User: What does the starting design look like, and how does it sit on its target, a filamentous hemagglutinin N-terminal domain-containing protein from Pseudomonadota?
Target: ADRAILNWETFNIGRQTTVDFDQQSNWALLNRVNDPSARPSQIQGQIKADGTVMLVNRNGVVFSGSSQVDVRNLVAAAASISDSQFR
Starting nanobody: EVQLQESGGGLVQAGGSLRLSCAASGSTSGIYQMGWYRQAPGKQREVVAVINTAGVIMYVDSVKGRFTISRDNAKNTVYLQMNSLKPEDTAVYYCNVNLDPYGGKFEWGKGTLVTVSS

The predicted pose of the binder on its target:
Amino acid sequence: ADRAILNWETFNIGRQTTVDFDQQSNWALLNRVNDPSARPSQIQGQIKADGTVMLVNRNGVVFSGSSQVDVRNLVAAAASISDSQFR
Amino acid sequence: EVQLQESGGGLVQAGGSLRLSCAASGSTSGIYQMGWYRQAPGKQREVVAVINTAGVIMYVDSVKGRFTISRDNAKNTVYLQMNSLKPEDTAVYYCNVNLDPYGGKFEWGKGTLVTVSS
């Protein structure tokens, strides 16, 4: 399957916002967040895509009760590679 | 270092069109992703559209079908064609570039004001 990457300084979706990733259904799209303020991603609105959406933020990803996810597959990870590598 | 020059903002009536441009200069060989954000008065800055070197595009749903992002890699320039403008689109529009395909470095433009009157 094809893979694509989008890089973000911040990735937050407000309650009234819908983000629609326009990609083919067989793609895996990695959203890599490197927030200089070390904040988690706050997902209060909607994510839409026909394919696999990955959201990786070493500071965490928080989905509120108002969030909606309409994708083929979702991977959300609070990857802290440096912490994991040392332990 | 990278400098960003935005242009194309202005006053337009609802239903009209504007085309924003953002030209990058300086050490541009590392530019991986370019995009547009906007900030309305009293609101947080929000993403509008991004495009990477592989042609992957994302739009926020409120502009999908009305705005088109594109880039000219030879000119290191990203464009935002804004059609069917609404008063809700009024904001300062900022260009953003990602300088590191591994996600660590970003630069921001100073912004260009778009005002949509009814």
């Amino acid at each position: 399957a094809d893979r694509a990457i989008l890089n973000w300084e911040t990735f937050n979706i407000g309650r009234q916002t819908t983000v629609d990733f326009d990609q083919q259904s067989n793609w895996a799209l990695l959203n890599r967040v490197n927030d200089p303020s070390a904040r988690p991603s706050q997902i209060q609105g909607q994510i839409k895509a026909d394919g696999t959406v990955m959201l990786v933020n070493r500071n965490g990803v928080v989905f509120s009760g108002s969030s909606q996810v309409d994708v083929r597959n979702l991977v959300a990870a609070a990857a802290s590679i440096s912490d994991s590598q040392f332990r | 270092e990278v400098q960003l020059q935005e242009s194309g903002g202005g006053l337009v009536q609802a239903g009209g069109s504007l085309r924003l441009s953002c030209a990058a200069s300086g050490s541009t060989s590392g530019i991986y992703q370019m995009g547009w954000y906007r900030q309305a008065p009293g609101k947080q800055r929000e993403v509008v559209a991004v495009i990477n070197t592989a042609g992957v595009i994302m739009y926020v749903d409120s502009v999908k079908g009305r705005f088109t992002i594109s880039r000219d890699n030879a000119k290191n320039t990203v464009y935002l064609q804004m059609n069917s403008l609404k008063p809700e689109d009024t904001a300062v529009y900022y260009c953003n570039v990602n300088l590191d395909p591994y996600g660590g470095k970003f630069e921001w433009g100073k912004g260009t004001l778009v005002t949509v009157s009814s």

Reply: All structures and binding effects here come from prediction, not laboratory measurement. Numbering is sequential along each chain, not by an antibody scheme. The nanobody's Q33, V47, V50, V56, M58 and F106 cover the target strand carrying L6, N7 and W8. Its Y59 and D61 pair backbone to backbone with target D20 and T18, while CDR3 reaches target R32 and N34. This design is the first baseline, and any candidate that improves on it takes over.

User: Do V to P at position 56 and P to F at position 101 make the binder less effective?

Reply: Yes, it is predicted to be less effective. V56 in CDR2 rests against target A4, L6 and W27, and the backbone of P101 in CDR3 hydrogen-bonds to target N7. The candidate has no reliable placement, and either mutation could be responsible.

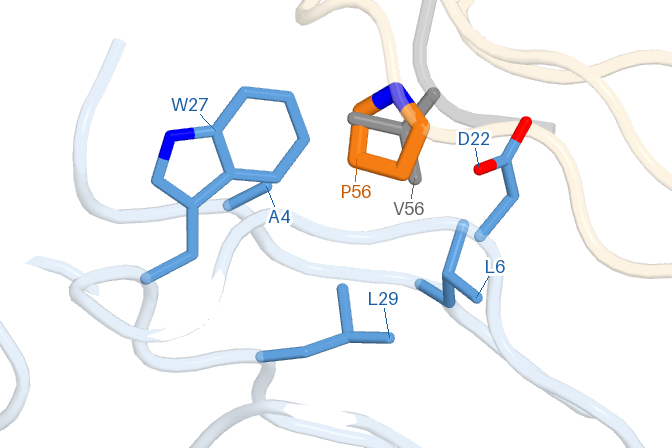
V to P at position 56 near target A4, L6 and W27, with the old side chain gray, the new one orange and target residues blue. These views use one predicted model apiece and draw its polar contacts as dashes; the description keeps to bonds found in a majority of the models.

User: Is the candidate with Q to I at position 33 a stronger binder?

Reply: No, it is predicted to be far weaker, with no dependable binding position. Q33 in CDR1 lies against target L6 and N7 and hydrogen-bonds to the N7 backbone. Isoleucine cannot make that side-chain bond, and its branch near the backbone may fit poorly.

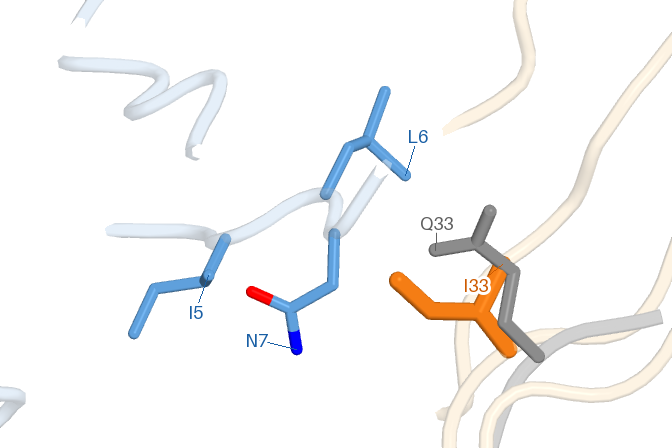
Q to I at position 33, beside target I5, L6 and N7.

User: What do Y to H at position 59 and G to Y at position 104 do to affinity?

Reply: They raise the predicted affinity, and this becomes the baseline. H59 in CDR2 keeps the backbone bond to target D20 and now also rests against it. In CDR3, Y104 lays a ring on target N34, which glycine only grazed. Either could supply the gain.

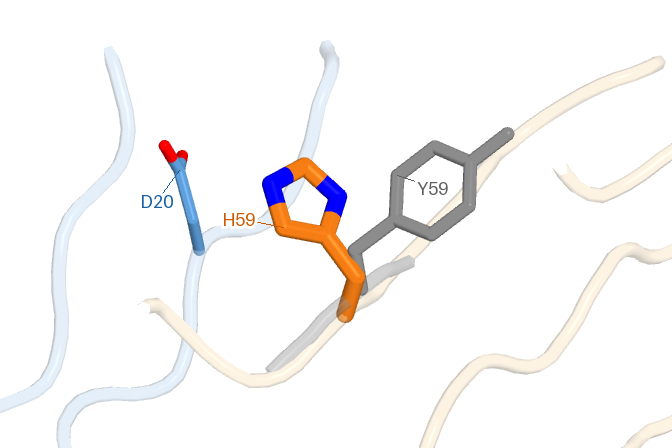
Y to H at position 59, beside target D20.

User: Do N to A at position 52 and G to M at position 103 make it less effective?

Reply: Yes, modelled binding weakens. N52 in CDR2 hydrogen-bonds to the backbone of target I5 and touches L6, whereas alanine hardly reaches either. M103 in CDR3 loses glycine's backbone bond to target N34. Both losses plausibly matter.

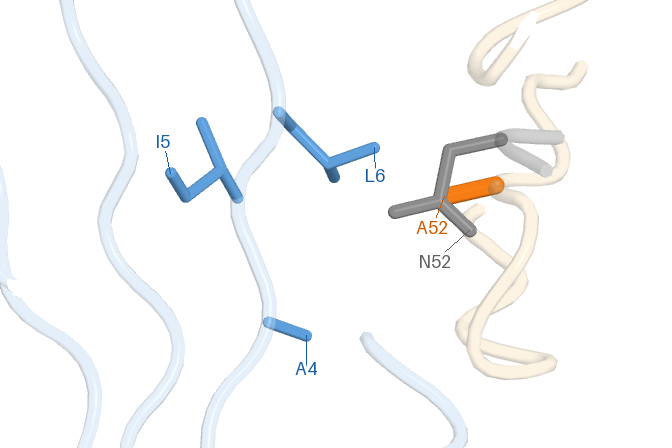
N to A at position 52, near target A4, I5 and L6.

User: Does Q to L at position 33 give a stronger binder?

Reply: Yes, it is predicted to be stronger and is carried forward. Leucine gives up the bond to the backbone of target N7 but contacts both L6 and W8. A nonpolar side chain seems to suit this patch, and since isoleucine fares so differently, shape probably matters too.

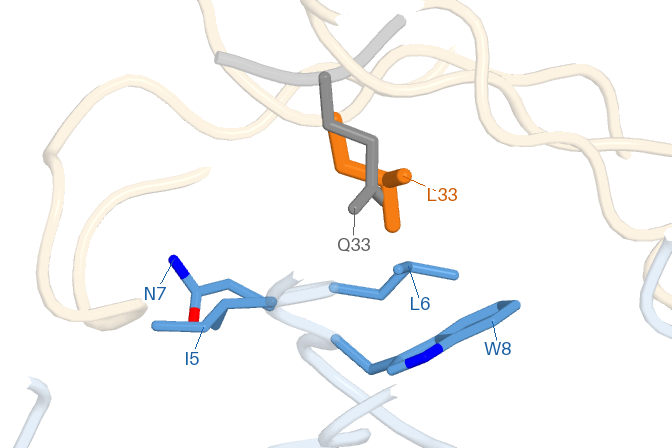
Q to L at position 33, with target L6, N7 and W8.

User: What does Y to P at position 104 do to affinity?

Reply: It sharply lowers the expected affinity, leaving the complex uncertain. Proline removes the ring lying on target N34 and restricts the backbone. The starting design docks with glycine here, so loop distortion is a likelier cause than ring loss alone.

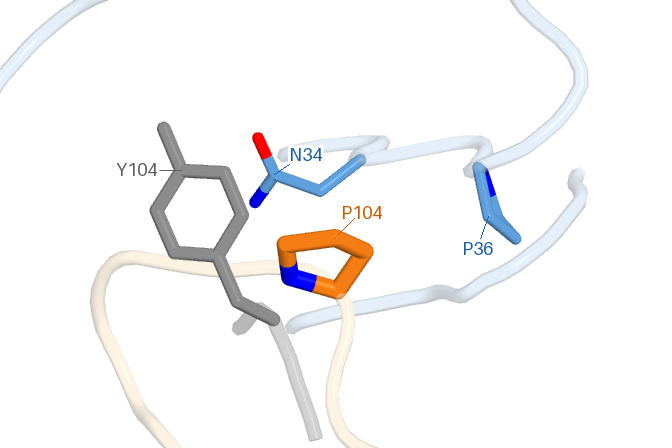
Y to P at position 104, near target N34 and P36.

User: Do V to A at position 56 and Y to R at position 102 make it less effective?

Reply: Yes, far less in the prediction, which cannot settle on a pose. In this baseline V56 touches target L29, and the backbone of Y102 in CDR3 bonds to target N34. Alanine offers less nonpolar surface and arginine adds charge, but their effects are not separated.

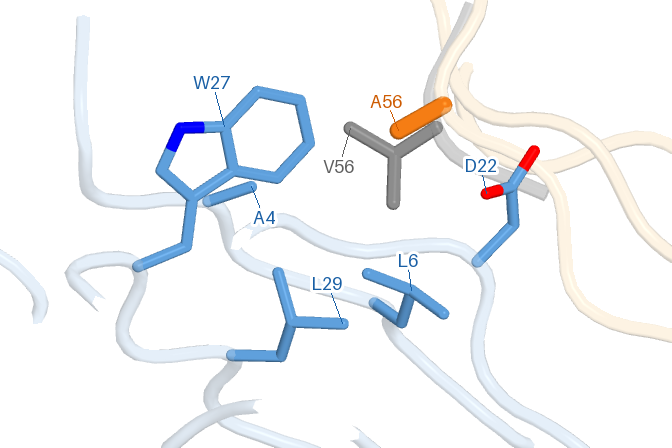
V to A at position 56, laid onto the earlier design's pose near target L6, W27 and L29.

User: Is the candidate with G to F at position 103 and F to Y at position 106 stronger?

Reply: No, it is computed to be much weaker, with no trustworthy docking. G103 bonds through its backbone to target N34, and F106 in CDR3 covers target N7, W8 and E9. A bulky ring at 103 or an added hydroxyl at 106 could disturb that fit.

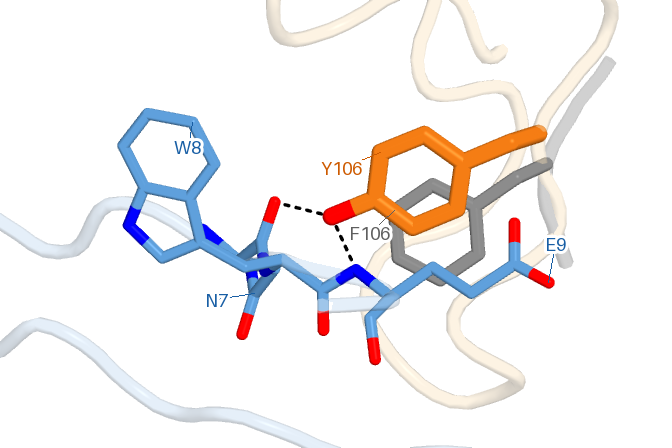
F to Y at position 106, beside target N7, W8 and E9.

User: What does L to M at position 33 do to affinity?

Reply: It lowers the predicted affinity. Methionine keeps leucine's contacts with target L6 and W8 and adds N7, so the contacts do not explain the drop. Its more flexible chain may cost more to hold in place.

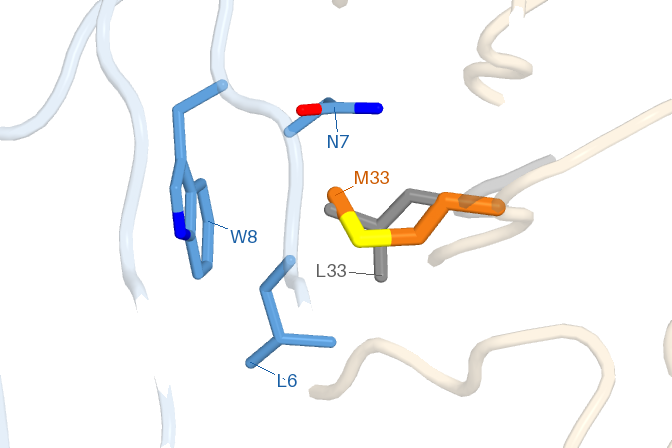
L to M at position 33, with target L6, N7 and W8.

User: Does M to A at position 58 make it less effective?

Reply: No, it is predicted to be more effective and becomes the baseline. M58 in CDR2 contacts target W8, V19 and F21. Alanine retains W8 and F21, and the binder's V56 now meets target L6. The smaller side chain may let the surfaces settle together.

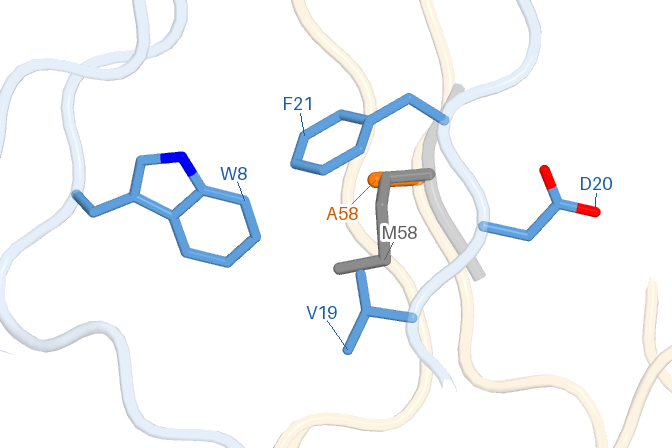
M to A at position 58, near target W8, V19 and F21.

User: Does A to G at position 54 give a stronger binder?

Reply: No, predicted binding is about equivalent, so the baseline keeps alanine. Neither residue at this CDR2 position stays in contact with the target, which probably explains why the methyl group matters little.

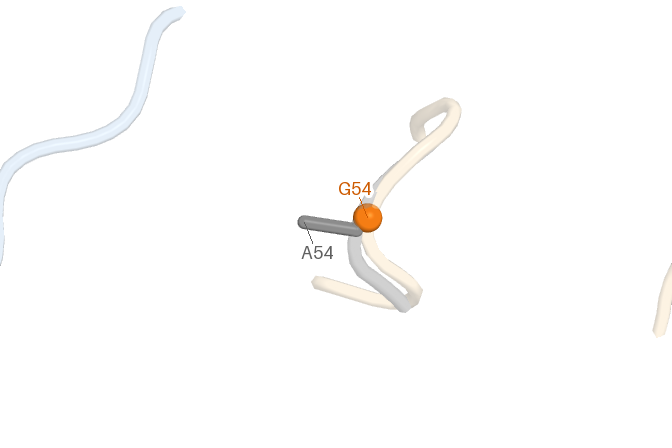
A to G at position 54, with no target residue close enough to draw.

User: What do V to S at position 56 and H to Y at position 59 do to affinity?

Reply: They greatly lower the computed affinity, and no convincing complex forms. Serine puts a polar group where valine meets target L6 and L29, and tyrosine replaces the histidine against target D20. The starting design docks with Y59, so serine is the likelier problem, though it is not isolated.

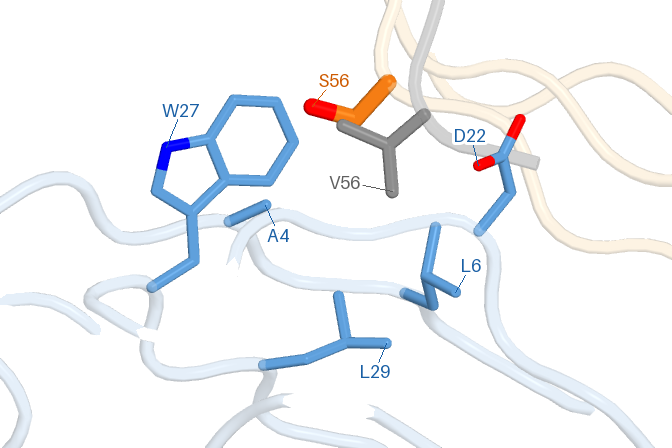
V to S at position 56, near target L6, W27 and L29.

User: Does V to P at position 56, on its own, make it less effective?

Reply: Yes, far less effective by prediction, with the placement unresolved. Here that mutation alone is enough. Proline lacks a backbone NH and may bend CDR2 away from valine's partners, target L6 and L29.

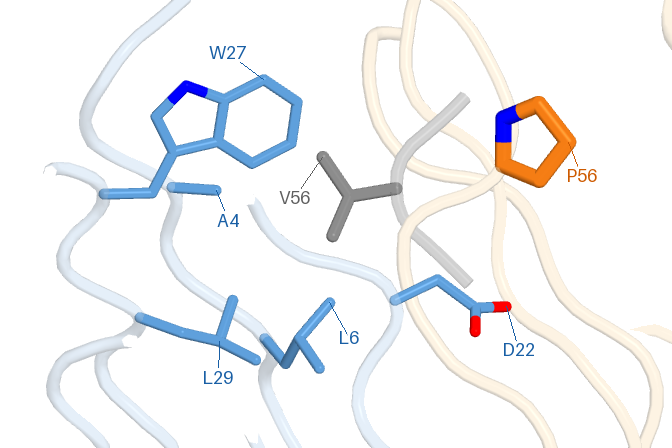
V to P at position 56, beside target A4, L6 and L29.

User: Does Y to F at position 32 give a stronger binder?

Reply: No, it is modelled as roughly equivalent, and tyrosine stays. Y32 in CDR1 bonds to the backbone of target I5 in the starting design, but in this baseline neither ring holds a contact, so the hydroxyl appears dispensable.

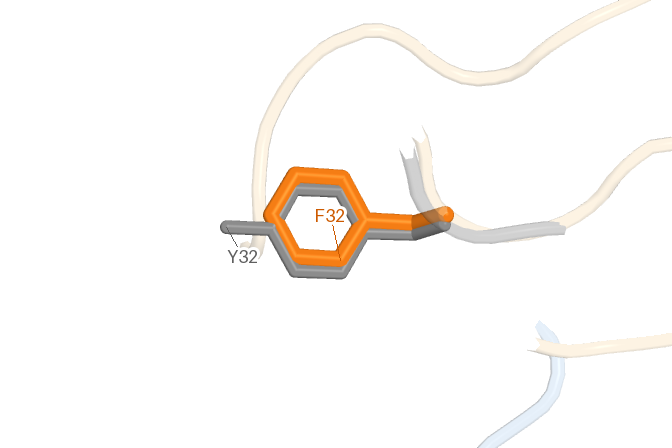
Y to F at position 32, with no target residue near enough to show.

User: What do T to D at position 53 and Y to R at position 102 do to affinity?

Reply: They raise the expected affinity, making a new baseline. Position 53 in CDR2 has no lasting target contact either way. R102 loses the backbone bond to target N34 and only brushes N7, R32 and N34, while the binder's L33 gains target N7. These contacts do not clearly explain the gain. Arginine is evidently tolerable here, which casts suspicion on alanine at 56 in the earlier pair.

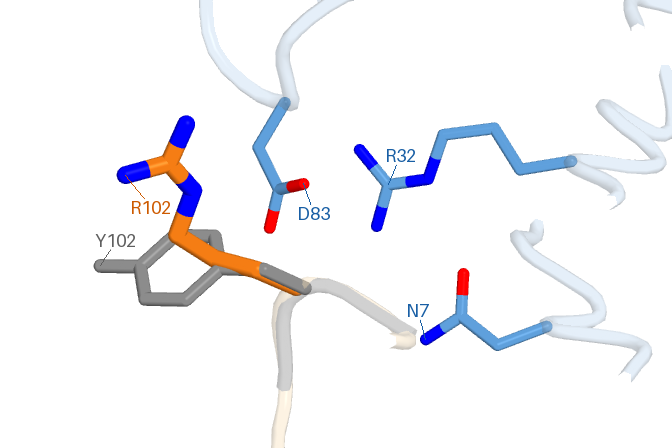
Y to R at position 102, near target N7, R32 and D83.

User: Do H to Y at position 59 and F to N at position 106 make it less effective?

Reply: Yes, predicted binding falls steeply and the pose becomes unreliable. Besides replacing the histidine against target D20, the candidate swaps the ring covering target N7, W8 and E9 for a small polar group. Losing that ring is the more plausible cause, though it is not tested alone.

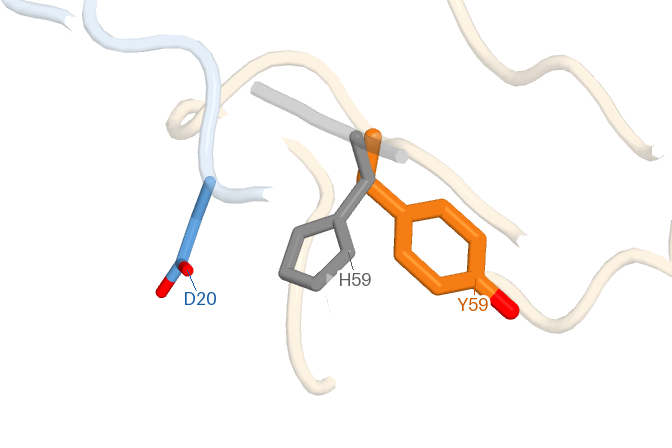
H to Y at position 59, next to target D20.

User: Is the candidate with I to L at position 57 and G to Q at position 103 stronger?

Reply: No, it is predicted to be weaker. L57 in CDR2 preserves the backbone pairing with target D22. Q103 loses the bond to target N34, and the binder's N98 and P101 lose theirs to target N7, suggesting that CDR3 shifts.

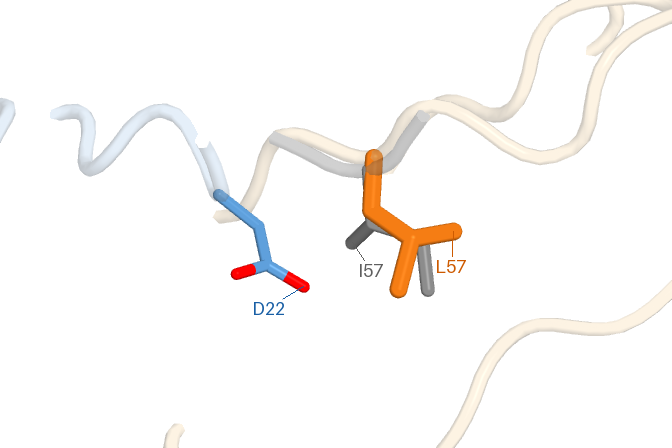
I to L at position 57, beside target D22.

User: What do L to Q at position 33 and P to Y at position 101 do to affinity?

Reply: They lower the modelled affinity. Glutamine regains its bond to the backbone of target N7 but leaves W8. Y101 keeps proline's backbone bonds to target N7 and R32 and adds contact with D83. The result fits the earlier preference for leucine, though tyrosine may contribute.

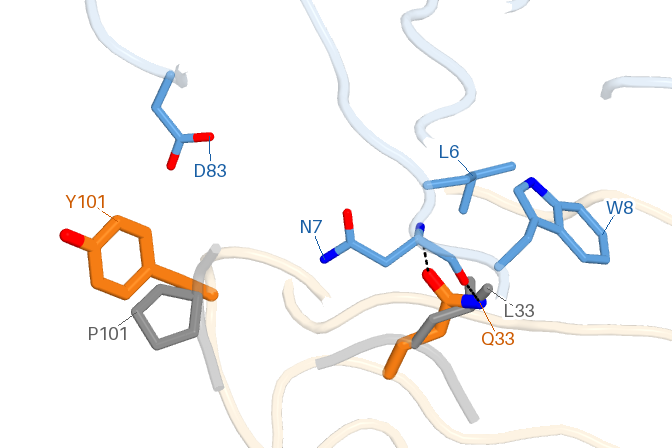
P to Y at position 101 and L to Q at position 33, with target L6, N7, W8 and D83.

User: Do V to F at position 56 and G to N at position 103 make it less effective?

Reply: Yes, it is predicted to be far less effective. F56 keeps target L6 and L29 and spreads onto A4, F21, D22, Q23 and W27. However, N103 only skims target N34, and the binder's N96 and P101 lose bonds to target E9 and N7. Crowding by the ring or a reshaped CDR3 may outweigh the wider contact.

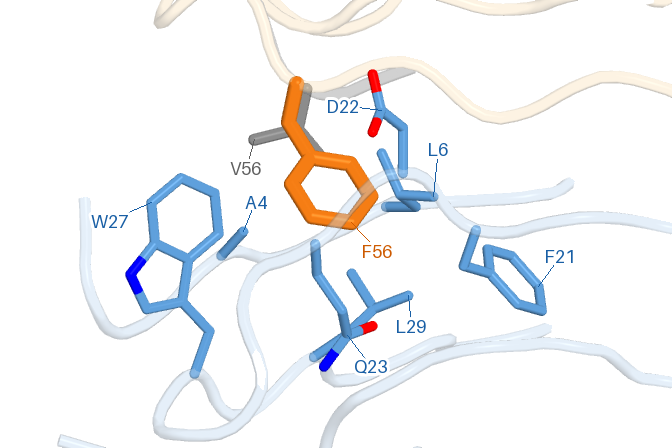
V to F at position 56, among target L6, F21, W27 and L29.

User: Which design comes out best, and what does this target want?

Reply: The best carries L33, D53, A58, H59, R102 and Y104. It is predicted to bind far better than the start, with a confidently modelled interface.
Final nanobody: EVQLQESGGGLVQAGGSLRLSCAASGSTSGIYLMGWYRQAPGKQREVVAVINDAGVIAHVDSVKGRFTISRDNAKNTVYLQMNSLKPEDTAVYYCNVNLDPRGYKFEWGKGTLVTVSS

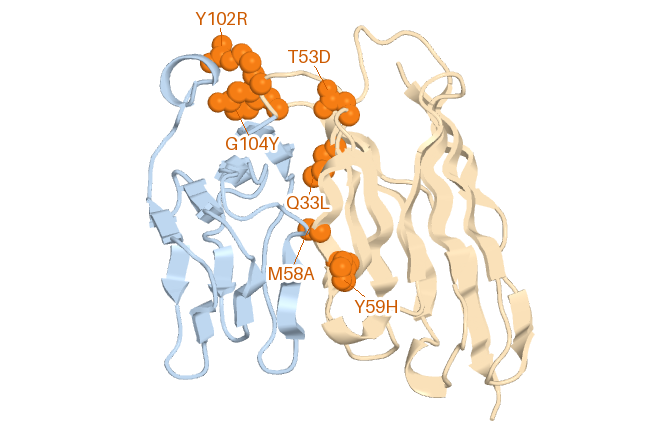
The whole final complex, with the target pale blue, the binder pale orange and side chains that differ from the start as orange spheres.

The predictions favor well-fitted nonpolar side chains over target L6, W8, F21 and L29: leucine at binder position 33, valine at 56, a small alanine at 58 and phenylalanine at 106. Around these, binder positions 57, 59 and 61 pair with the target backbone at D22, D20 and T18. The binder's D61 and K64 form salt bridges with target K48 and D20, and its N52, N96 and N98 hydrogen-bond to target I5, E9 and N7. H59 with Y104, and D53 with R102, are supported as pairs.

They argue against isoleucine or methionine at 33 and proline at 56 or 104. Every candidate replacing V56, G103 or F106 fares worse, although G103 and F106 only change alongside other mutations. Small changes at 32 and 54 make little difference. Throughout, the predictions appear to reward fit more than added contact.